# Reading a nanobody interface on a TAP-C domain

The nanobody in this study covered a largely helical surface of a TAP-C domain-containing protein from Pierini. That surface combined hydrophobic side chains with a few charged ones and two short stretches of loop. The complexes of target and binder were modeled, so every structure and binding outcome here is a prediction, not a measurement.

Target sequence: MDPRRLRVQNKTPSCKFETPLDDETKNSLINIFSKLTGLNSRQSTRCLEEKDWDLKIALEYFMKLLKLDNIECLTN

Starting nanobody: QVQLQESGGGLVQAGGSLRLSCAASGSISSPNLMGWYRQAPGKQRELLASIFNVGVTEYADSVKDRFTISRDNAKNTVYLQINSLKPEDTAVYYCNSLGLDRGGRRVDYWGQGTQVTVSS

Residues are numbered sequentially along each chain, without an antibody numbering scheme. One side of the site ran from target K35, L36 and T37 into loop residues G38 and L39. The other comprised helical K56, L59, E60, F62, M63, L66, K67 and I71, with D69 in a loop.

All mutations were in the binder, and each mutant was compared with its parent, the best design so far. The starting nanobody could not be placed on the target with confidence.

## 1. P31->T

The CDR1 mutation P31->T ranked higher than the start and became the parent. A defined pose emerged, with the new threonine against target T37. Replacing proline frees the backbone and restores an amide hydrogen, which may have helped the loop settle.

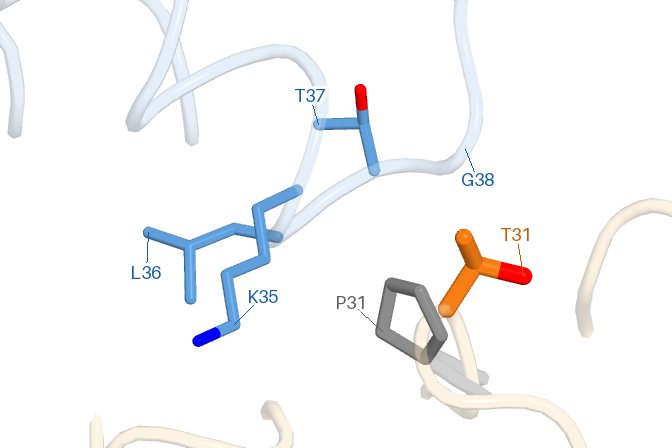
P31->T near target K35, L36, T37 and G38, with the old side chain gray, the new one orange and target residues blue. Only one of the repeated predictions is pictured each time, with dashes for its possible hydrogen bonds; the text counts only contacts that most of the models share.

## 2. D108->E

With D108->E in CDR3, the nanobody was predicted to bind more tightly, and the mutation was kept. Neither acid made lasting contact with the target, but binder N32 gained a hydrogen bond to the backbone of target L36. The longer side chain presumably acted indirectly, perhaps through loop shape.

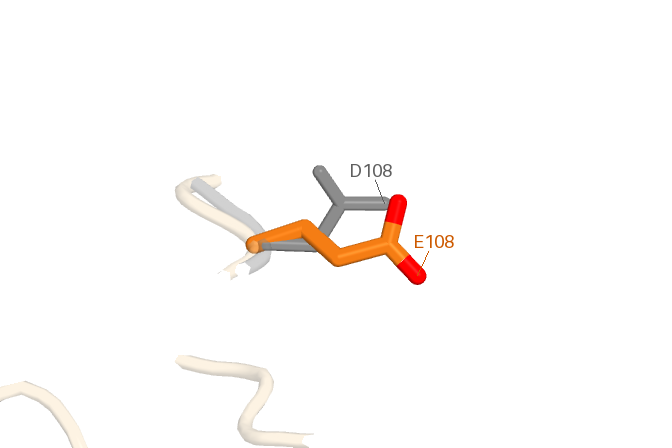
D108->E, with no target residue near enough to draw.

## 3. L100->A

L100->A in CDR3 ranked far lower and was discarded. The leucine had rested against target L39, F62 and I71, a hydrophobic cluster drawn from both sides of the site. With alanine, no reliable pose remained, suggesting that a methyl group was too small to anchor the loop there.

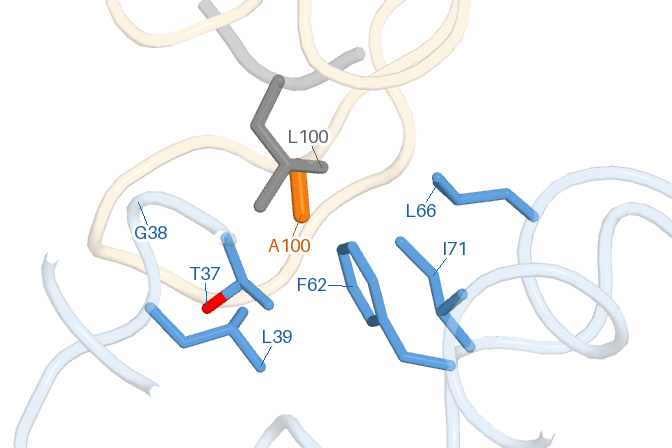
L100->A among target T37, G38, L39, F62, L66 and I71.

## 4. R106->K

The CDR3 mutant R106->K was predicted to bind far more weakly, so the parent stayed. Arginine had lain against target L66 and D69 and hydrogen-bonded to the L66 backbone. Lysine preserved the charge, yet the pose became uncertain. Arginine's flat guanidinium group, with its several hydrogen-bond donors, probably supplied something that charge alone could not.

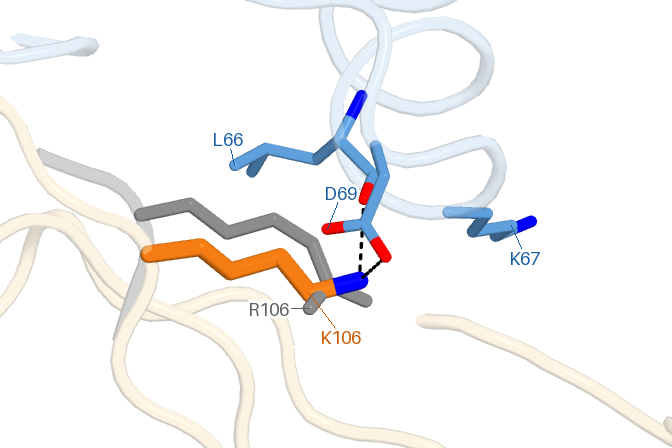
R106->K beside target L66, K67 and D69.

## 5. R106->W

R106->W, at the same position, also ranked far lower and was dropped. Tryptophan offered a broad, flat surface, but again the binder had no dependable placement. Together, the two substitutions suggested that the spot by target L66 and D69 called for arginine's combination of reach, charge and hydrogen bonding.

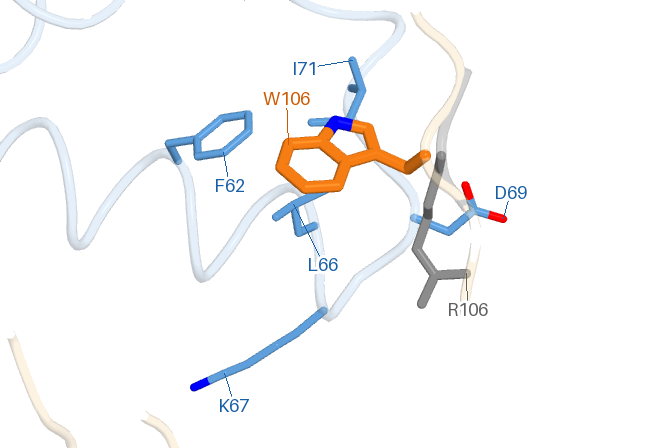
R106->W laid onto the parent's pose, near target F62, L66, K67, D69 and I71.

## 6. L98->A

L98->A in CDR3 weakened predicted binding and was not kept. Leucine had covered target L66 and K67, whereas alanine only grazed L66. Binder E58 also lost its contact with target M63. Reduced hydrophobic coverage was the likely cost, though a milder one than at position 100.

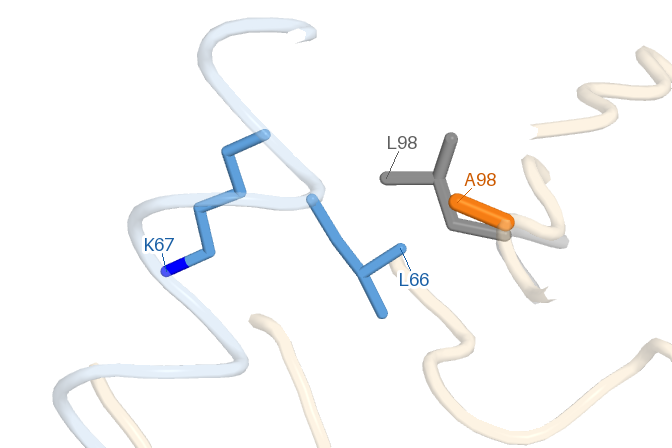
L98->A next to target L66 and K67.

## 7. V56->I and G99->S

Combining V56->I in CDR2 with G99->S in CDR3 gave a mutant that ranked higher and became the parent. Isoleucine retained valine's contacts with target E60 and M63 and also reached L59. Serine, like glycine, merely brushed target L66. Elsewhere, binder T31 settled against target L36 and T37, while binder N32 lost its hydrogen bond. The extra hydrophobic reach was a plausible benefit, but neither mutation was tested alone.

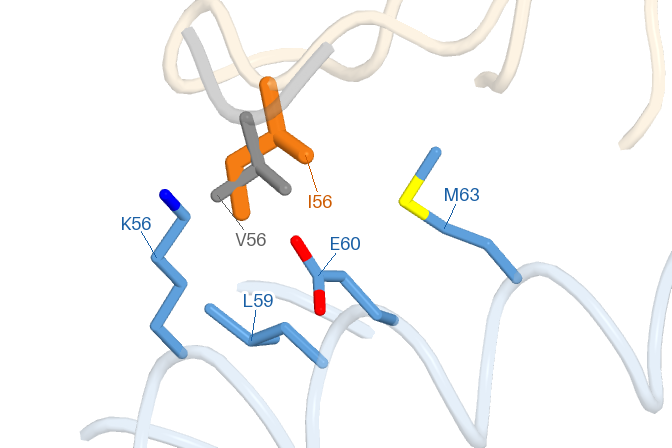
V56->I near target K56, L59, E60 and M63.

## 8. L100->K

Predicted binding was far weaker with L100->K in CDR3, and the parent was retained. In this parent, the leucine contacted target L39 and F62; with lysine, the complex could not be modeled confidently. Burying a charge among nonpolar groups is costly. Read alongside the alanine mutant, this implied a need for both bulk and hydrophobicity.

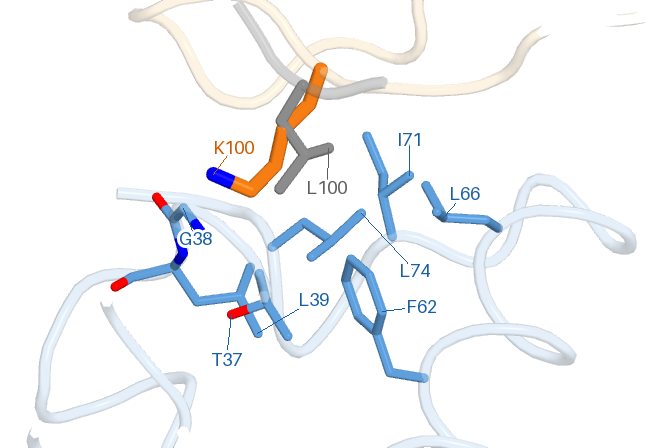
L100->K among target T37, G38, L39, F62, L66, I71 and L74.

## 9. F52->W and V54->D

The CDR2 pair F52->W and V54->D ranked far lower and was set aside. Phenylalanine had spanned target L36, T37, F62 and M63, and valine had touched L36. The mutant had no well-defined pose. The larger ring may have crowded the interface, or the aspartate may have been poorly suited to a leucine neighbor; the two effects could not be separated.

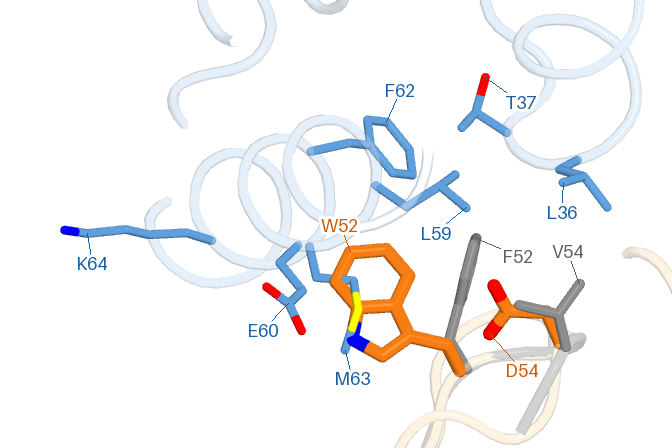
F52->W and V54->D laid onto the parent's pose, near target L36, T37, L59, E60, F62, M63 and K64.

## 10. G104->D

G104->D in CDR3 ranked lower, leaving the parent in place. Glycine had made no consistent target contact, and aspartate only skimmed target T75, so the contacts did not explain the decline. The loop may have depended on glycine's backbone freedom.

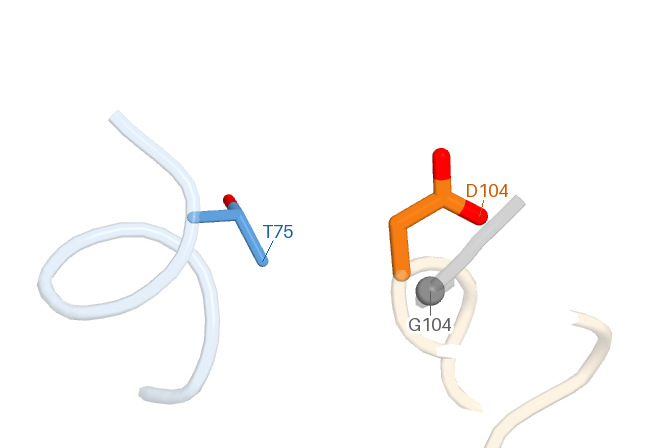
G104->D near target T75.

## 11. T31->K

T31->K in CDR1 left predicted binding about the same and did not replace the parent. Lysine kept threonine's contacts with target L36 and T37 and extended to K35 and G38. However, binder S50 lost its hydrogen bond to target K67, which may have offset any benefit from the wider contact.

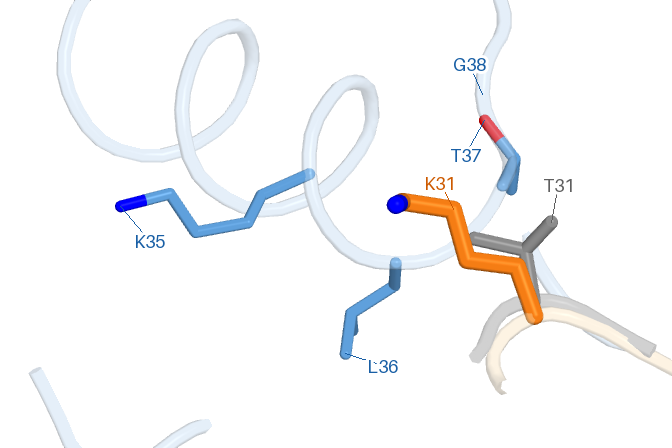
T31->K along target K35, L36, T37 and G38.

## 12. N53->Y

The CDR2 mutant N53->Y ranked far lower and was rejected. Asparagine had hydrogen-bonded to the backbone of target L36, whereas tyrosine found no stable contact. Binder E58 also came close to target E60, a potentially repulsive pairing. Binder R106 gained a hydrogen bond to the target K67 backbone, but this apparently could not make up for the lost link to L36.

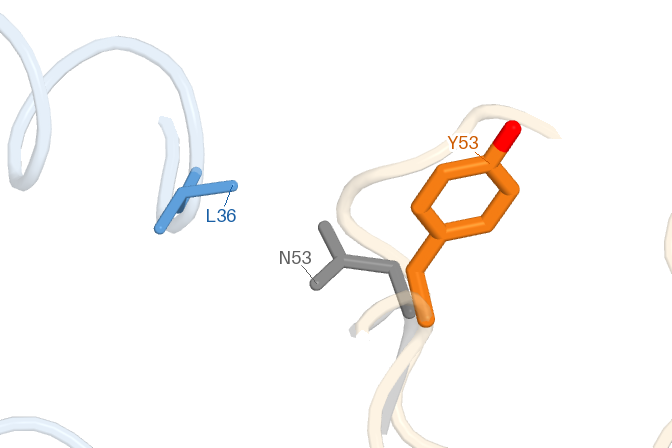
N53->Y beside target L36.

## 13. I56->T and R106->K

Together, I56->T in CDR2 and R106->K in CDR3 were predicted to bind far more weakly, and neither was kept. Isoleucine had contacted target L59, E60 and M63, and arginine had engaged L66 and D69. The mutant's placement was unreliable. Because R106->K alone had disrupted an earlier parent, it could account for this result, leaving the effect of the smaller, more polar threonine unknown.

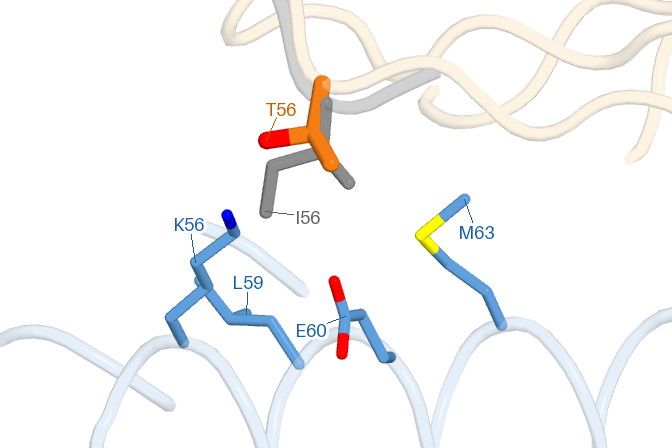
I56->T laid onto the parent's pose, near target K56, L59, E60 and M63.

## 14. T31->P

Restoring the original CDR1 residue with T31->P ranked lower, so threonine stayed. Proline touched target L36 and T37 just as threonine had, but binder N53 lost its hydrogen bond to the L36 backbone. In agreement with the first mutant, proline seemed unfavorable here, perhaps because its rigidity affected how neighboring loops sat.

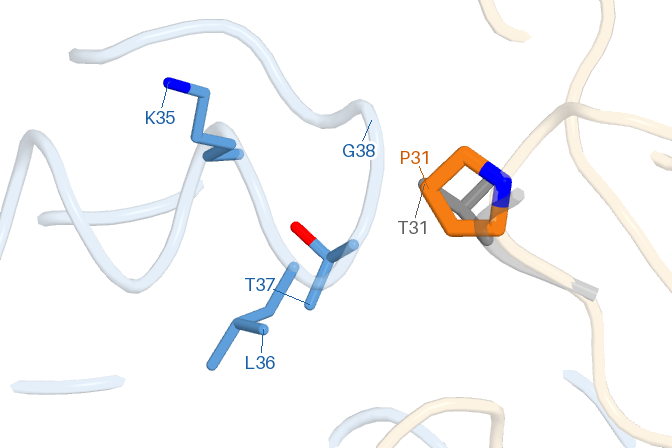
T31->P along target K35, L36, T37 and G38.

## 15. T31->K and N53->Y

The double mutant carrying T31->K in CDR1 and N53->Y in CDR2 was predicted to bind more tightly and became the parent. Lysine gave up threonine's contacts with target L36 and T37 and only lightly touched K35. Tyrosine now both hydrogen-bonded to the L36 backbone and lay against that residue. Binder F52 lost contact with target L36 and T37, and binder V54 largely withdrew from L36. Binder R106 again gained a hydrogen bond to the target K67 backbone.

On the same parent, lysine alone had been neutral and tyrosine alone strongly unfavorable, so the gain depended on the pair. One reading is that replacing threonine let tyrosine take up its place at target L36.

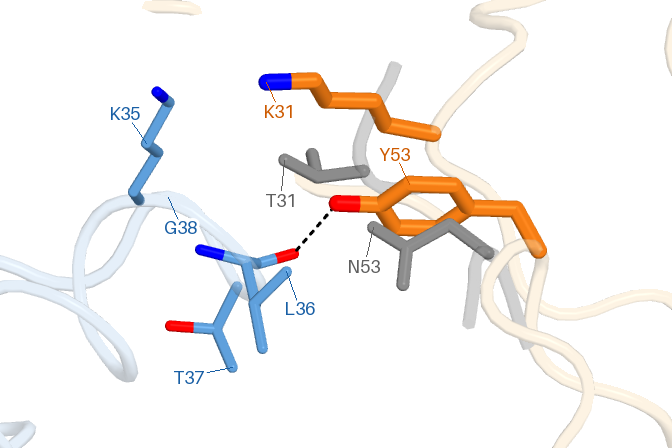
T31->K and N53->Y near target K35, L36, T37 and G38.

## 16. F52->I and V54->W

F52->I with V54->W, both in CDR2, ranked far lower and was not carried forward. Isoleucine held on to target M63 but lost phenylalanine's contact with F62. Tryptophan reached target L36, L59 and F62, where valine had only grazed L36. That added bulk may have been a poor substitute for the ring at position 52, although either mutation could have caused the drop.

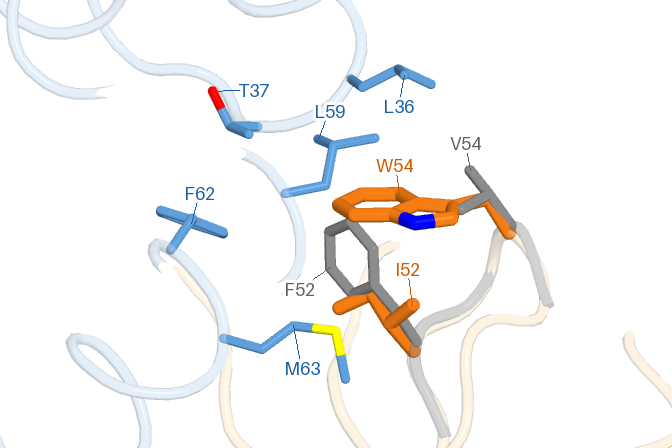
F52->I and V54->W near target L36, T37, L59, F62 and M63.

## 17. K31->D

K31->D in CDR1 was predicted to bind far more weakly, and lysine was retained. Where lysine had just brushed target K35, aspartate pressed against T37 and hydrogen-bonded to the G38 backbone. Meanwhile, binder Y53 lost its hydrogen bond to the target L36 backbone. As with proline, a change at position 31 appeared to unsettle position 53, and the new local contacts did not compensate.

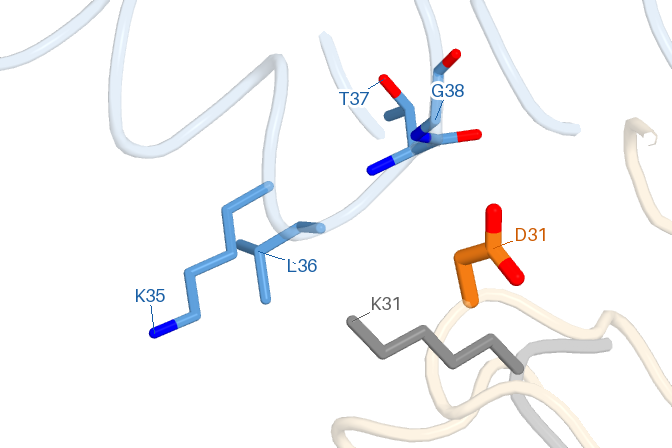
K31->D along target K35, L36, T37 and G38.

## 18. L33->K

L33->K in CDR1 ranked far lower, and the parent stood. Leucine had nestled against target M63, L66 and K67, but the lysine mutant yielded no trustworthy pose. It probably placed a charge on a hydrophobic patch, close to the like charge of target K67.

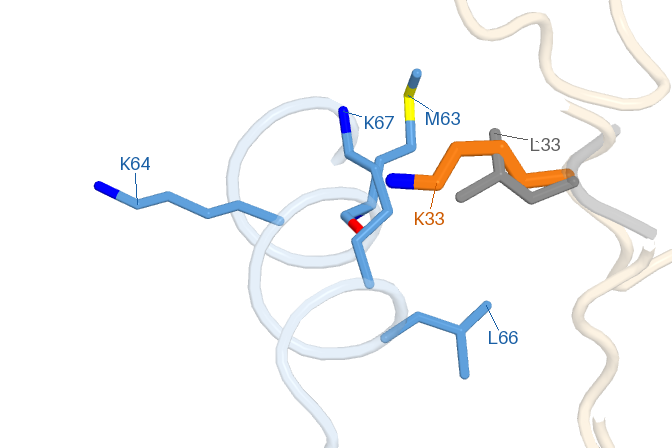
L33->K laid onto the parent's pose, near target M63, K64, L66 and K67.

## The resulting design

The best design overall was mutant 15, which carried P31->K, N53->Y, V56->I, G99->S and D108->E relative to the start. It ranked far higher than the starting nanobody, and its interface was modeled with confidence.

Final nanobody: QVQLQESGGGLVQAGGSLRLSCAASGSISSKNLMGWYRQAPGKQRELLASIFYVGITEYADSVKDRFTISRDNAKNTVYLQINSLKPEDTAVYYCNSLSLDRGGRRVEYWGQGTQVTVSS

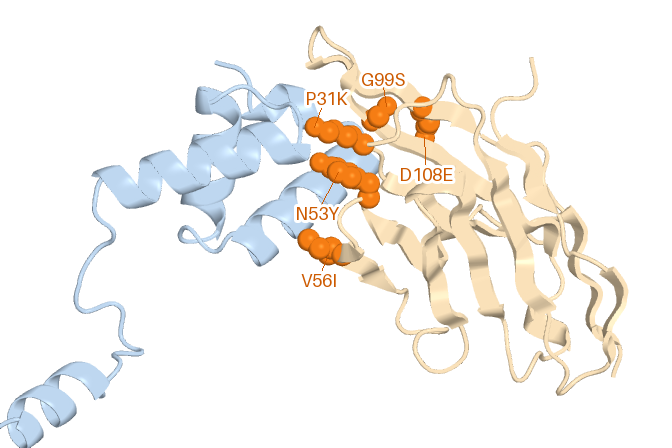
The whole final complex, with the target pale blue, the binder pale orange and side chains that differ from the start as orange spheres.

## What this target wants from a binder

The predictions favored hydrophobic side chains across the center of the site. Binder L100 met target L39, F62 and L66, while binder L33 and L98 covered target L66 and K67, with L33 also reaching M63. Binder F52 sat on target F62 and M63, and binder I56 on target L59, E60 and M63. Support for those last two choices came only from double mutants.

Polar contacts flanked this core. Arginine was favored at binder position 106, where it hydrogen-bonded to the backbone of target L66 and K67 and formed a salt bridge with D69. Target K67 also received a hydrogen bond from binder S50, a salt bridge from binder E58 and packing from framework L47, although E58 remained near the like-charged target E60. Across the site, the predictions favored a hydrogen bond from binder position 53 to the target L36 backbone, supplied by asparagine or by tyrosine paired with binder K31.

The modeled outcomes argued against shrinking binder L98 or L100, putting lysine at 33 or 100, replacing R106 with lysine or tryptophan, and using proline at 31 or aspartate at 31 or 104. They also favored judging positions 31 and 53 together, and preserving the established anchors over simply adding contacts.